Designing a nanobody against glyoxal reductase

The target is glyoxal reductase from Alloscardovia: MPKTTPNTTHPHTLLLRNGVRIPALGFGTFQPSASAGEGISDETAEDAVFEALKVGYRLIDTAAFYQTEGAVGRAVRRAQDELGIAREEIFVTSKLWVTDTTYDGALRAYDRSLERSGLDYLDLYLIHNPMHDVFGAWRALTELYTAGRVKSIGVSNFRVLGSRTSLCSARLLRT

The starting nanobody, numbered sequentially like the target, is: EVQLVESGGGLVQAGGSLRLSCVASGITIGDDEVAWYRQPPGNERDWVATIYGDRIAYADSVKGRFTVSRDNAKNTLYLQMNSLEPEDTATYYCWDDDYQIWGQGTLVTVSS

The two are predicted to dock like this:
Amino acid sequence: MPKTTPNTTHPHTLLLRNGVRIPALGFGTFQPSASAGEGISDETAEDAVFEALKVGYRLIDTAAFYQTEGAVGRAVRRAQDELGIAREEIFVTSKLWVTDTTYDGALRAYDRSLERSGLDYLDLYLIHNPMHDVFGAWRALTELYTAGRVKSIGVSNFRVLGSRTSLCSARLLRT
Amino acid sequence: EVQLVESGGGLVQAGGSLRLSCVASGITIGDDEVAWYRQPPGNERDWVATIYGDRIAYADSVKGRFTVSRDNAKNTLYLQMNSLEPEDTATYYCWDDDYQIWGQGTLVTVSS
């Protein structure tokens, strides 16, 4: 069976200070303004991410807090298996939660985010809220980045646009 | 112009209840990730609860006793605090993550 060539026409990208390109159009796995009291099922989140990838989204935003990391990982794997979209074409962002914002907590939380998602790496790992031992957490993220275990790191800085699609804004520190 | 204003703090007996409010102005918080933090006397700010869409999470120390909610028509975040303990004594702050801003805080004192 002939392999299809991945789509080489990329959506618009933004260049981060470390040379990493991030797609300008992202799909958030969290719907903050949904119907009151209704949660999104894990299967619904997976299907939504898969459909987003199918229609051309390449930035997928999740977080430990959203509890959608597993759904994202499964959708990414389906896109690779069924749509022929290489993992390298998909930019996956996740975020370290406040209860893990310490040096040791951040190292463990990254591993658990990979375990929950089933991914080998994240493209961008963010401190979700810059609270508690932020400097310890940042040191841990910097070590992950320097070791090549994550492609980019930052601090989450969501803008107010009120979009159901997250516009991820990241501040990268120099290494 | 952009601000969060907490209210509803005060002195309450152990086992009592209080409801805190955080009114936003200059921004709309309905779609934002918003949170309650607290700072006990002489200590750092600790996370209490976060609401973002239908996802709500609580610190272990307040689960089952505290409930966060929001009223988008009033642009207001609430914290209902039940079964209060002296360890809940703190200044309570509202945080909007999208704008990265704090309110001024409201003091809650829980007496034995």
């Amino acid at each position: 069976m002939p392999k299809t060539t991945p789509n080489t026409t990329h959506p618009h990208t933004l260049l981060l200070r470390n040379g990493v390109r991030i797609p300008a159009l992202g799909f958030g796995t969290f719907q903050p303004s949904a119907s009151a009291g209704e949660g999104i099922s894990d299967e619904t989140a997976e299907d939504a991410v898969f459909e987003a990838l199918k229609v051309g989204y390449r930035l997928i935003d999740t977080a430990a807090f959203y509890q959608t990391e597993g759904a994202v990982g499964r959708a990414v794997r389906r896109a690779q298996d069924e749509l022929g979209i290489a993992r390298e074409e998909i930019f996956v962002t996740s975020k370290l939660w406040v209860t893990d914002t310490t040096y040791d907590g951040a190292l463990r939380a990254y591993d658990r985010s990979l375990e929950r998602s089933g991914l080998d790496y994240l493209d961008l790992y963010l401190i979700h809220n810059p609270m508690h031992d932020v400097f310890g957490a940042w040191r841990a993220l910097t070590e992950l980045y320097t070791a090549g275990r994550v492609k980019s790191i930052g601090v989450s800085n969501f803008r107010v646009l009120g979009s159901r699609t997250s516009l991820c804004s990241a501040r990268l520190l120099r290494t | 112009e952009v601000q969060l204003v907490e209210s509803g703090g005060g002195l309450v007996q152990a086992g009592g209840s209080l409801r805190l409010s955080c009114v936003a102005s200059g921004i709309t918080i309905g779609d934002d990730e918003v949170a309650w933090y607290r700072q006990p006397p002489g200590n750092e700010r600790d996370w209490v609860a976060t609401i973002y869409g239908d996802r709500i999470a609580y610190a272990d120390s307040v689960k089952g006793r505290f409930t966060v909610s929001r009223d988008n028509a009033k642009n207001t975040l609430y914290l209902q605090m039940n079964s209060l303990e002296p360890e809940d004594t703190a200044t309570y702050y509202c945080w909007d993550d999208d704008y990265q801003i704090w309110g001024q805080g409201t003091l809650v004192t829980v007496s034995s």

All structures and binding outcomes here come from computation, and none has been measured.

Would D31N, R55N and Y99W help or hurt the interaction with the target? Prediction: hurt. Binder Asn55 keeps arginine's contacts with target Phe30 and Phe65 but loses Gln67, while binder Trp99 lies against target Arg159 instead of Val160. Binder Trp47 also loses a backbone hydrogen bond to target His132. These losses may add up, and the starting design remains the template.

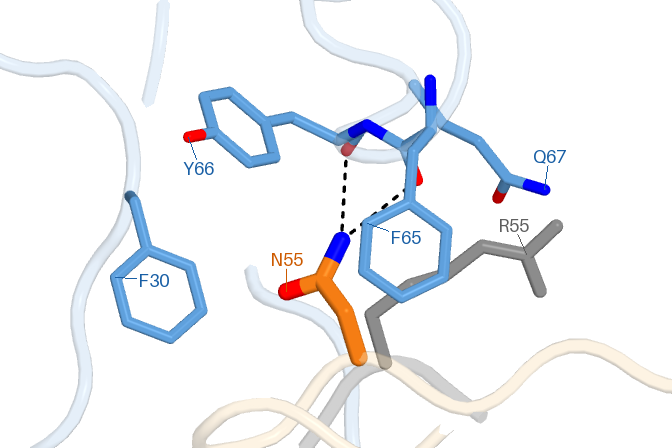
R55N beside target Phe30, Phe65 and Gln67, with the old side chain gray, the new orange and target residues blue. Each close-up shows one of several predicted models, with close polar atoms joined by dashes; the text follows the consensus of the predictions, so the two can differ.

Is binding worse or better with D32V, T50D and D97F? Prediction: far worse. No reliable binding position emerges. In the template, Thr50 rests against target Phe65 and Trp97, and Asp97 hydrogen-bonds to target Asn129. Placing a charge against those rings, or removing that bond, could be costly.

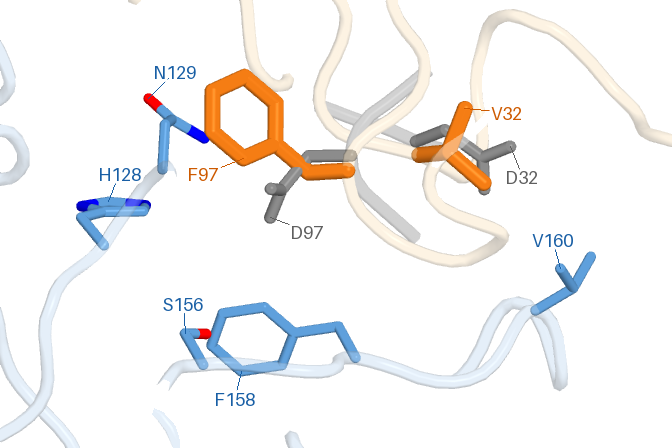
D97F and D32V overlaid on the template's pose, with target Asn129 and Phe158.

Do R55W, D97L and Y99S leave affinity intact? Prediction: no, it drops. The binder shifts. Its Trp55 reaches target Pro32, Leu97 trades the bond to target Asn129 for contact with Asn157, and Ser99 leaves target Val160. New bonds form, but apparently do not make up for losses that include binder Glu33's hydrogen bonds to target His128 and Asn129.

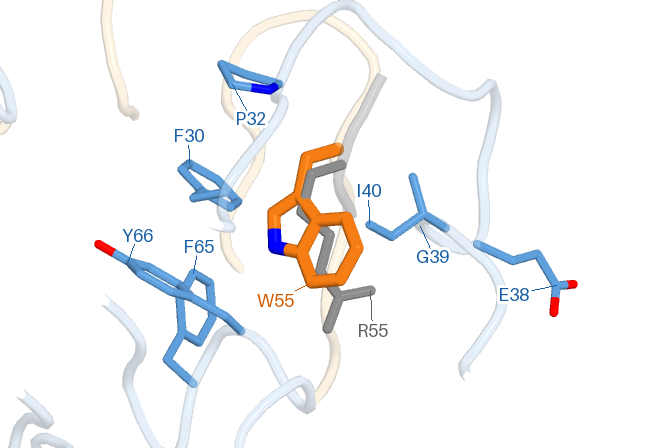
R55W near target Phe30, Pro32 and Phe65, with the old binder overlaid on the new pose.

Would T28D, Y52K and D54H make the binder better? Prediction: probably, yes. Binder Asp54 touched target Glu38 and Gly39; histidine spreads across Phe30, Ser33, Ser35 and Gly39 and bonds to the backbone of that loop. Binder Lys52 keeps tyrosine's contacts with target Phe30, Phe65 and Tyr66, while binder Asp28 has no lasting partner. Broader loop coverage may explain the gain, though no substitution is tested alone. This mutant becomes the template.

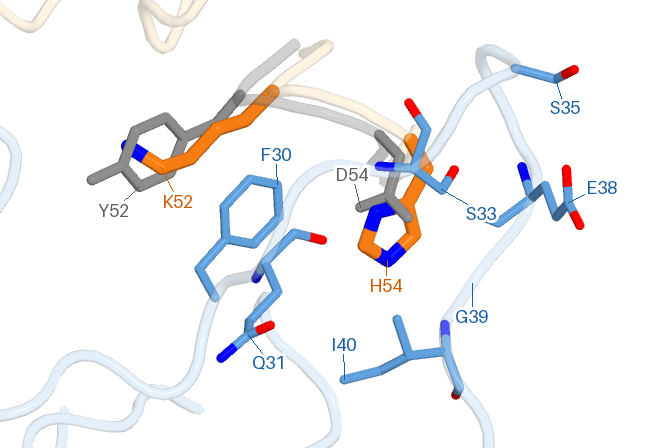
D54H and Y52K with target Phe30, Gln31, Ser33, Ser35 and Gly39.

Is the D98E, Q100N mutant better, worse or a tie? Prediction: better. Both old side chains only grazed the target. Binder Glu98, one carbon longer, forms a salt bridge and a backbone hydrogen bond with target Arg159, and the shorter Asn100 settles against target Phe158. Side-chain length seems to matter here. Both substitutions join the template.

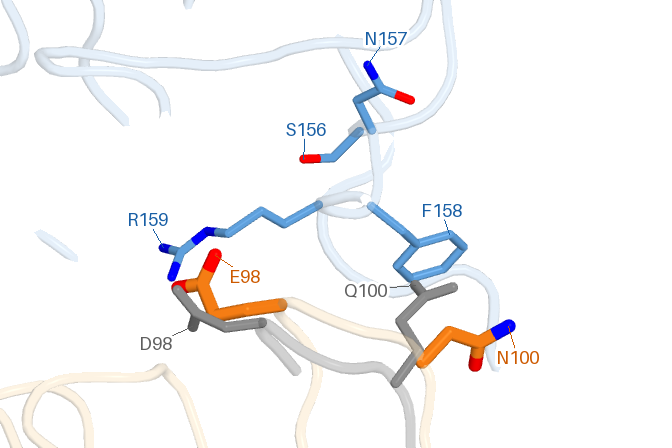
D98E and Q100N beside target Phe158 and Arg159.

Would R55E, A57V and Y99F help or hurt? Prediction: hurt badly. The mutant cannot be placed with confidence. Binder Arg55 and Ala57 both touched target Phe65, where a reversed charge and extra bulk may fit poorly. Binder Tyr99, which lay along target Arg159, Val160 and Leu161, also loses its hydroxyl.

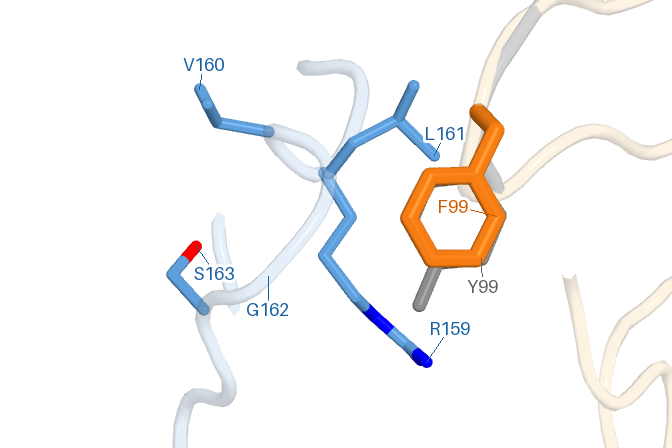
Y99F overlaid on the template's pose, near target Arg159, Val160 and Leu161.

Is binding worse or better with E33L and N100P? Prediction: much worse. There is no dependable pose. Leucine cannot reproduce binder Glu33's hydrogen bonds to target His128 and Asn129, and proline may distort the binder loop where Asn100 met target Phe158.

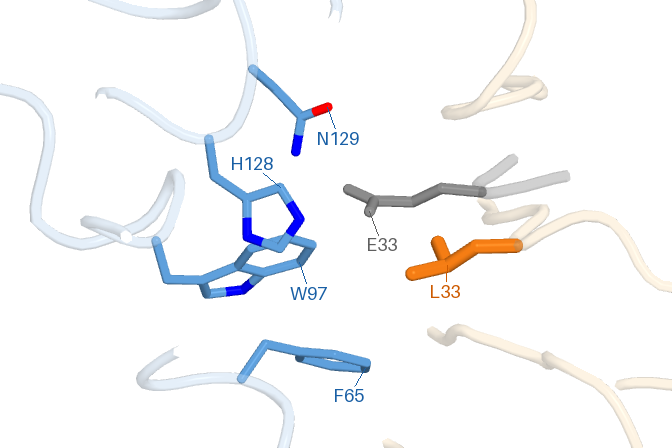
E33L beside target His128 and Asn129.

Does affinity survive E33I and W95M? Prediction: no, it falls steeply. The binder's placement is again uncertain. Isoleucine removes the same hydrogen-bonding group, while methionine replaces the broad ring of binder Trp95, which covered target Asn129, Met131 and Phe158. Either loss could be responsible.

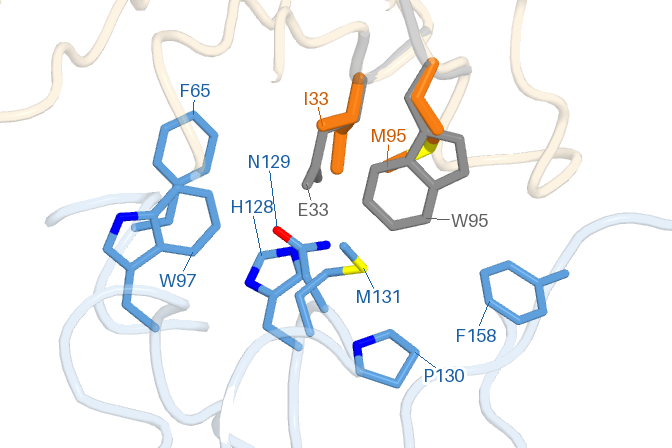
E33I and W95M overlaid on the template's pose, with target His128, Asn129, Met131 and Phe158.

Would D32N, G53Q and Y99R improve the binder? Prediction: probably not; it looks far worse. No convincing complex forms. Binder Asp32 by now has a salt bridge with target Arg159, which neutral asparagine cannot keep. Replacing binder Tyr99 with arginine also brings a positive charge toward that same target residue, plausibly repelling it.

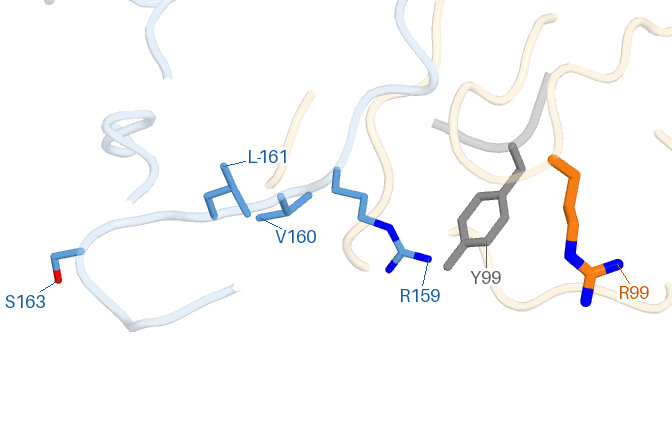
Y99R near target Arg159, Val160 and Leu161.

Better, worse or a tie for I27V, D31I and G53Y? Prediction: worse, by a wide margin. Binder Tyr53 presses on target Phe30, which glycine only brushed, but binder position 31 loses target Pro32 and binder His54 loses target Ser33. These modest changes do not explain so large a drop; perhaps the binder loop needs glycine's flexibility.

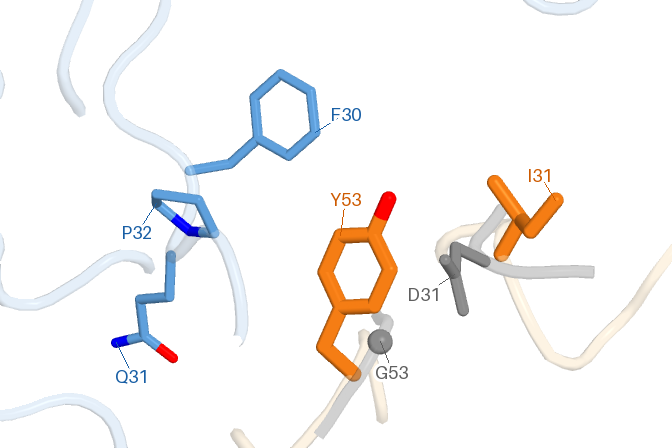
G53Y and D31I beside target Phe30, Gln31 and Pro32.

Would T50S and Y99I help or hurt the interaction? Prediction: hurt greatly. The pose is unresolved. Serine removes a methyl group from binder Thr50, next to target Phe65 and Trp97, and isoleucine lacks the flat ring that binder Tyr99 laid along target Arg159 to Leu161. Both patches may fit less closely.

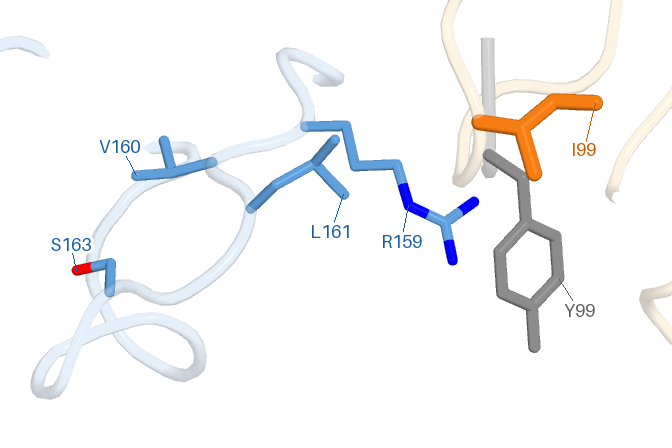
Y99I with target Arg159, Val160 and Leu161.

Is binding worse or better with V34L, R55I and D97E? Prediction: better. Binder Ile55 gives up arginine's hydrogen bond to the target backbone and sits among target Phe30, Phe65 and Tyr66, rings that should suit a hydrophobic side chain. Binder Glu97 exchanges the bond to target Asn129 for contact with Phe158, so neither hydrogen bond appears essential. Binder Leu34 makes no steady contact. All three enter the template, with the credit unresolved.

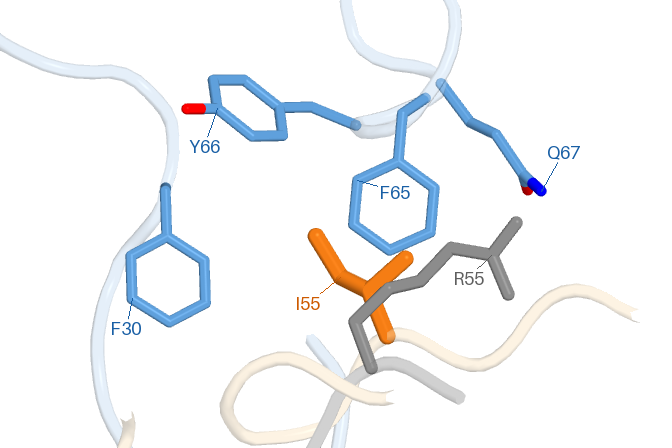
R55I among target Phe30, Phe65 and Tyr66.

Do I27W and D31G leave affinity intact? Prediction: yes, it is about the same. Binder Trp27 leans on target Leu161, which isoleucine scarcely reached, while Gly31 gives up aspartate's contact with target Pro32. Elsewhere, binder Trp95 regains target Met131 and binder Tyr99 loses a hydrogen bond to target Arg159. Gains and losses may cancel, and the template stays unchanged.

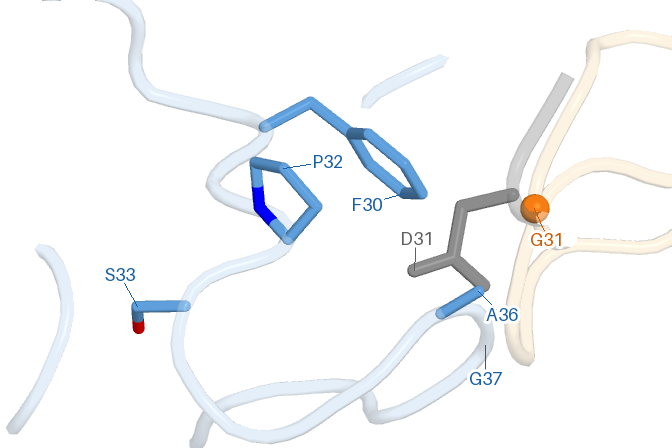
D31G near target Pro32 and Ser33.

Would D31N, D32S and Y99F make the binder better? Prediction: probably not; it looks much worse. Binder Asn31 still touches target Pro32, but Ser32 loses the salt bridge to target Arg159, and Phe99 loses tyrosine's hold on target Arg159 to Leu161. Binder Glu98's backbone bond to that arginine goes too, suggesting that the whole patch loosens.

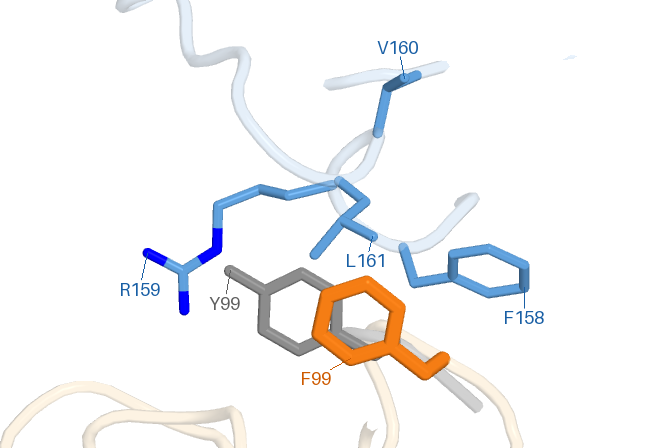
Y99F beside target Arg159, Val160 and Leu161.

Which describes the E97Q, E98K mutant: better, worse or tie? Prediction: far worse. No trustworthy pose remains. Binder Glu97 touched target Phe158, and Glu98 paired with target Arg159. Removing two negative charges and adding a positive one likely turns attraction into repulsion.

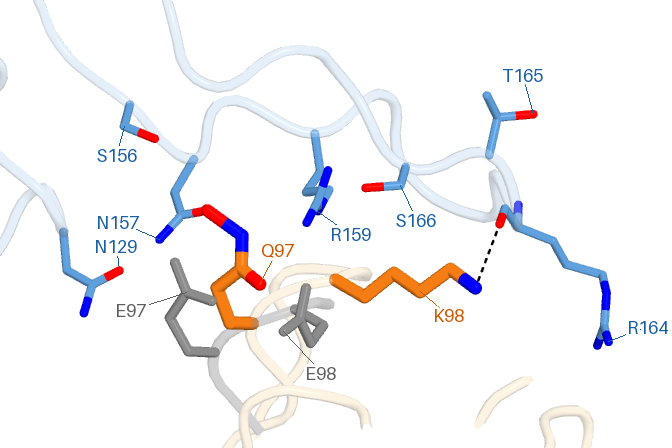
E98K and E97Q near target Asn129, Arg159 and Arg164.

Would E33W, T50W and Y99P help or hurt? Prediction: hurt severely. The binder finds no clear position. Two bulky tryptophans may crowd the area where its Glu33 met target His128 and its Thr50 met target Phe65 and Trp97. Proline also removes binder Tyr99's ring and hydroxyl from beside target Arg159.

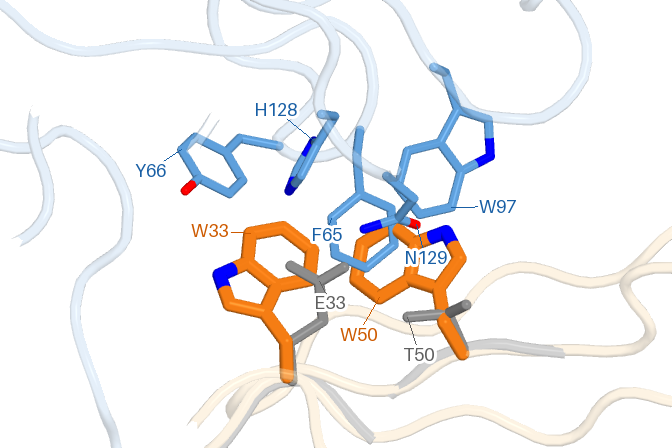
E33W and T50W overlaid on the template's pose, with target Phe65, Trp97 and His128.

Is binding worse or better with D32P and I56L? Prediction: far worse. The complex is poorly defined. Binder Ile56 had no regular target partner, so suspicion falls on proline, which removes binder Asp32's salt bridge to target Arg159 and constrains the backbone.

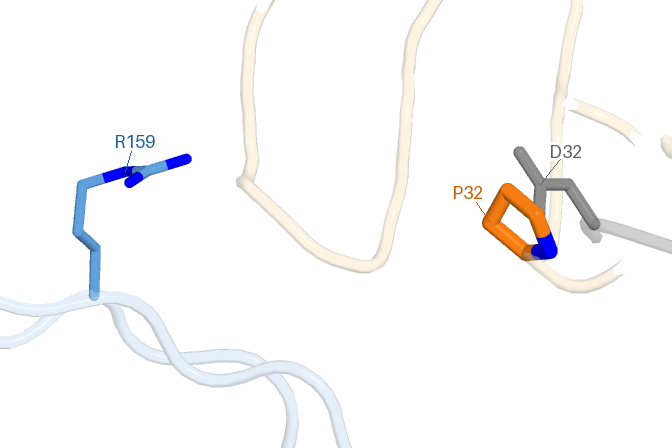
D32P beside target Arg159.

The best design carries T28D, V34L, Y52K, D54H, R55I, D97E, D98E and Q100N. It is predicted to bind far better than the start, with a confidently modelled interface.

Its sequence is: EVQLVESGGGLVQAGGSLRLSCVASGIDIGDDELAWYRQPPGNERDWVATIKGHIIAYADSVKGRFTVSRDNAKNTLYLQMNSLEPEDTATYYCWDEEYNIWGQGTLVTVSS

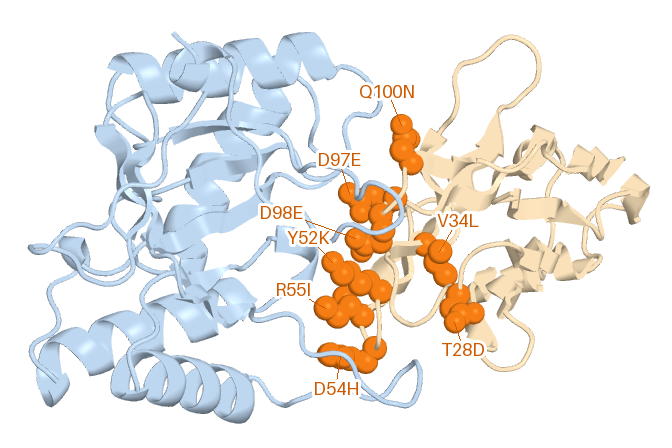
The final complex, with the target pale blue, the binder pale orange and side chains that differ from the start as orange spheres.

What, then, does this target want? Around target Arg159, the predictions favor negative charge, with binder Asp32 and Glu98 forming salt bridges. They also favor binder Tyr99 along target Arg159 to Leu161, and binder Trp95, Glu97 and Asn100 against target Phe158.

On the target's aromatic patch of Phe30, Phe65, Tyr66 and Trp97, they favor small binder residues at Thr50 and Ala57, and the aliphatic chains of Lys52 and Ile55. Binder His54 meets the target loop at Gly39, and binder Glu33 hydrogen-bonds to target His128 and Asn129. The binder's framework supplies further rings: Trp47 against target Trp97 to Thr99, and Tyr37 and Trp102 against target Met131.

The predictions disfavor lost acids or added positive charge near target Arg159 and, on the binder, hydrophobic residues at 33, bulk at 53, and replacement of Thr50 or Tyr99. Every mutant combines substitutions, so these preferences are inferred from recurring patterns and are not established for any single position.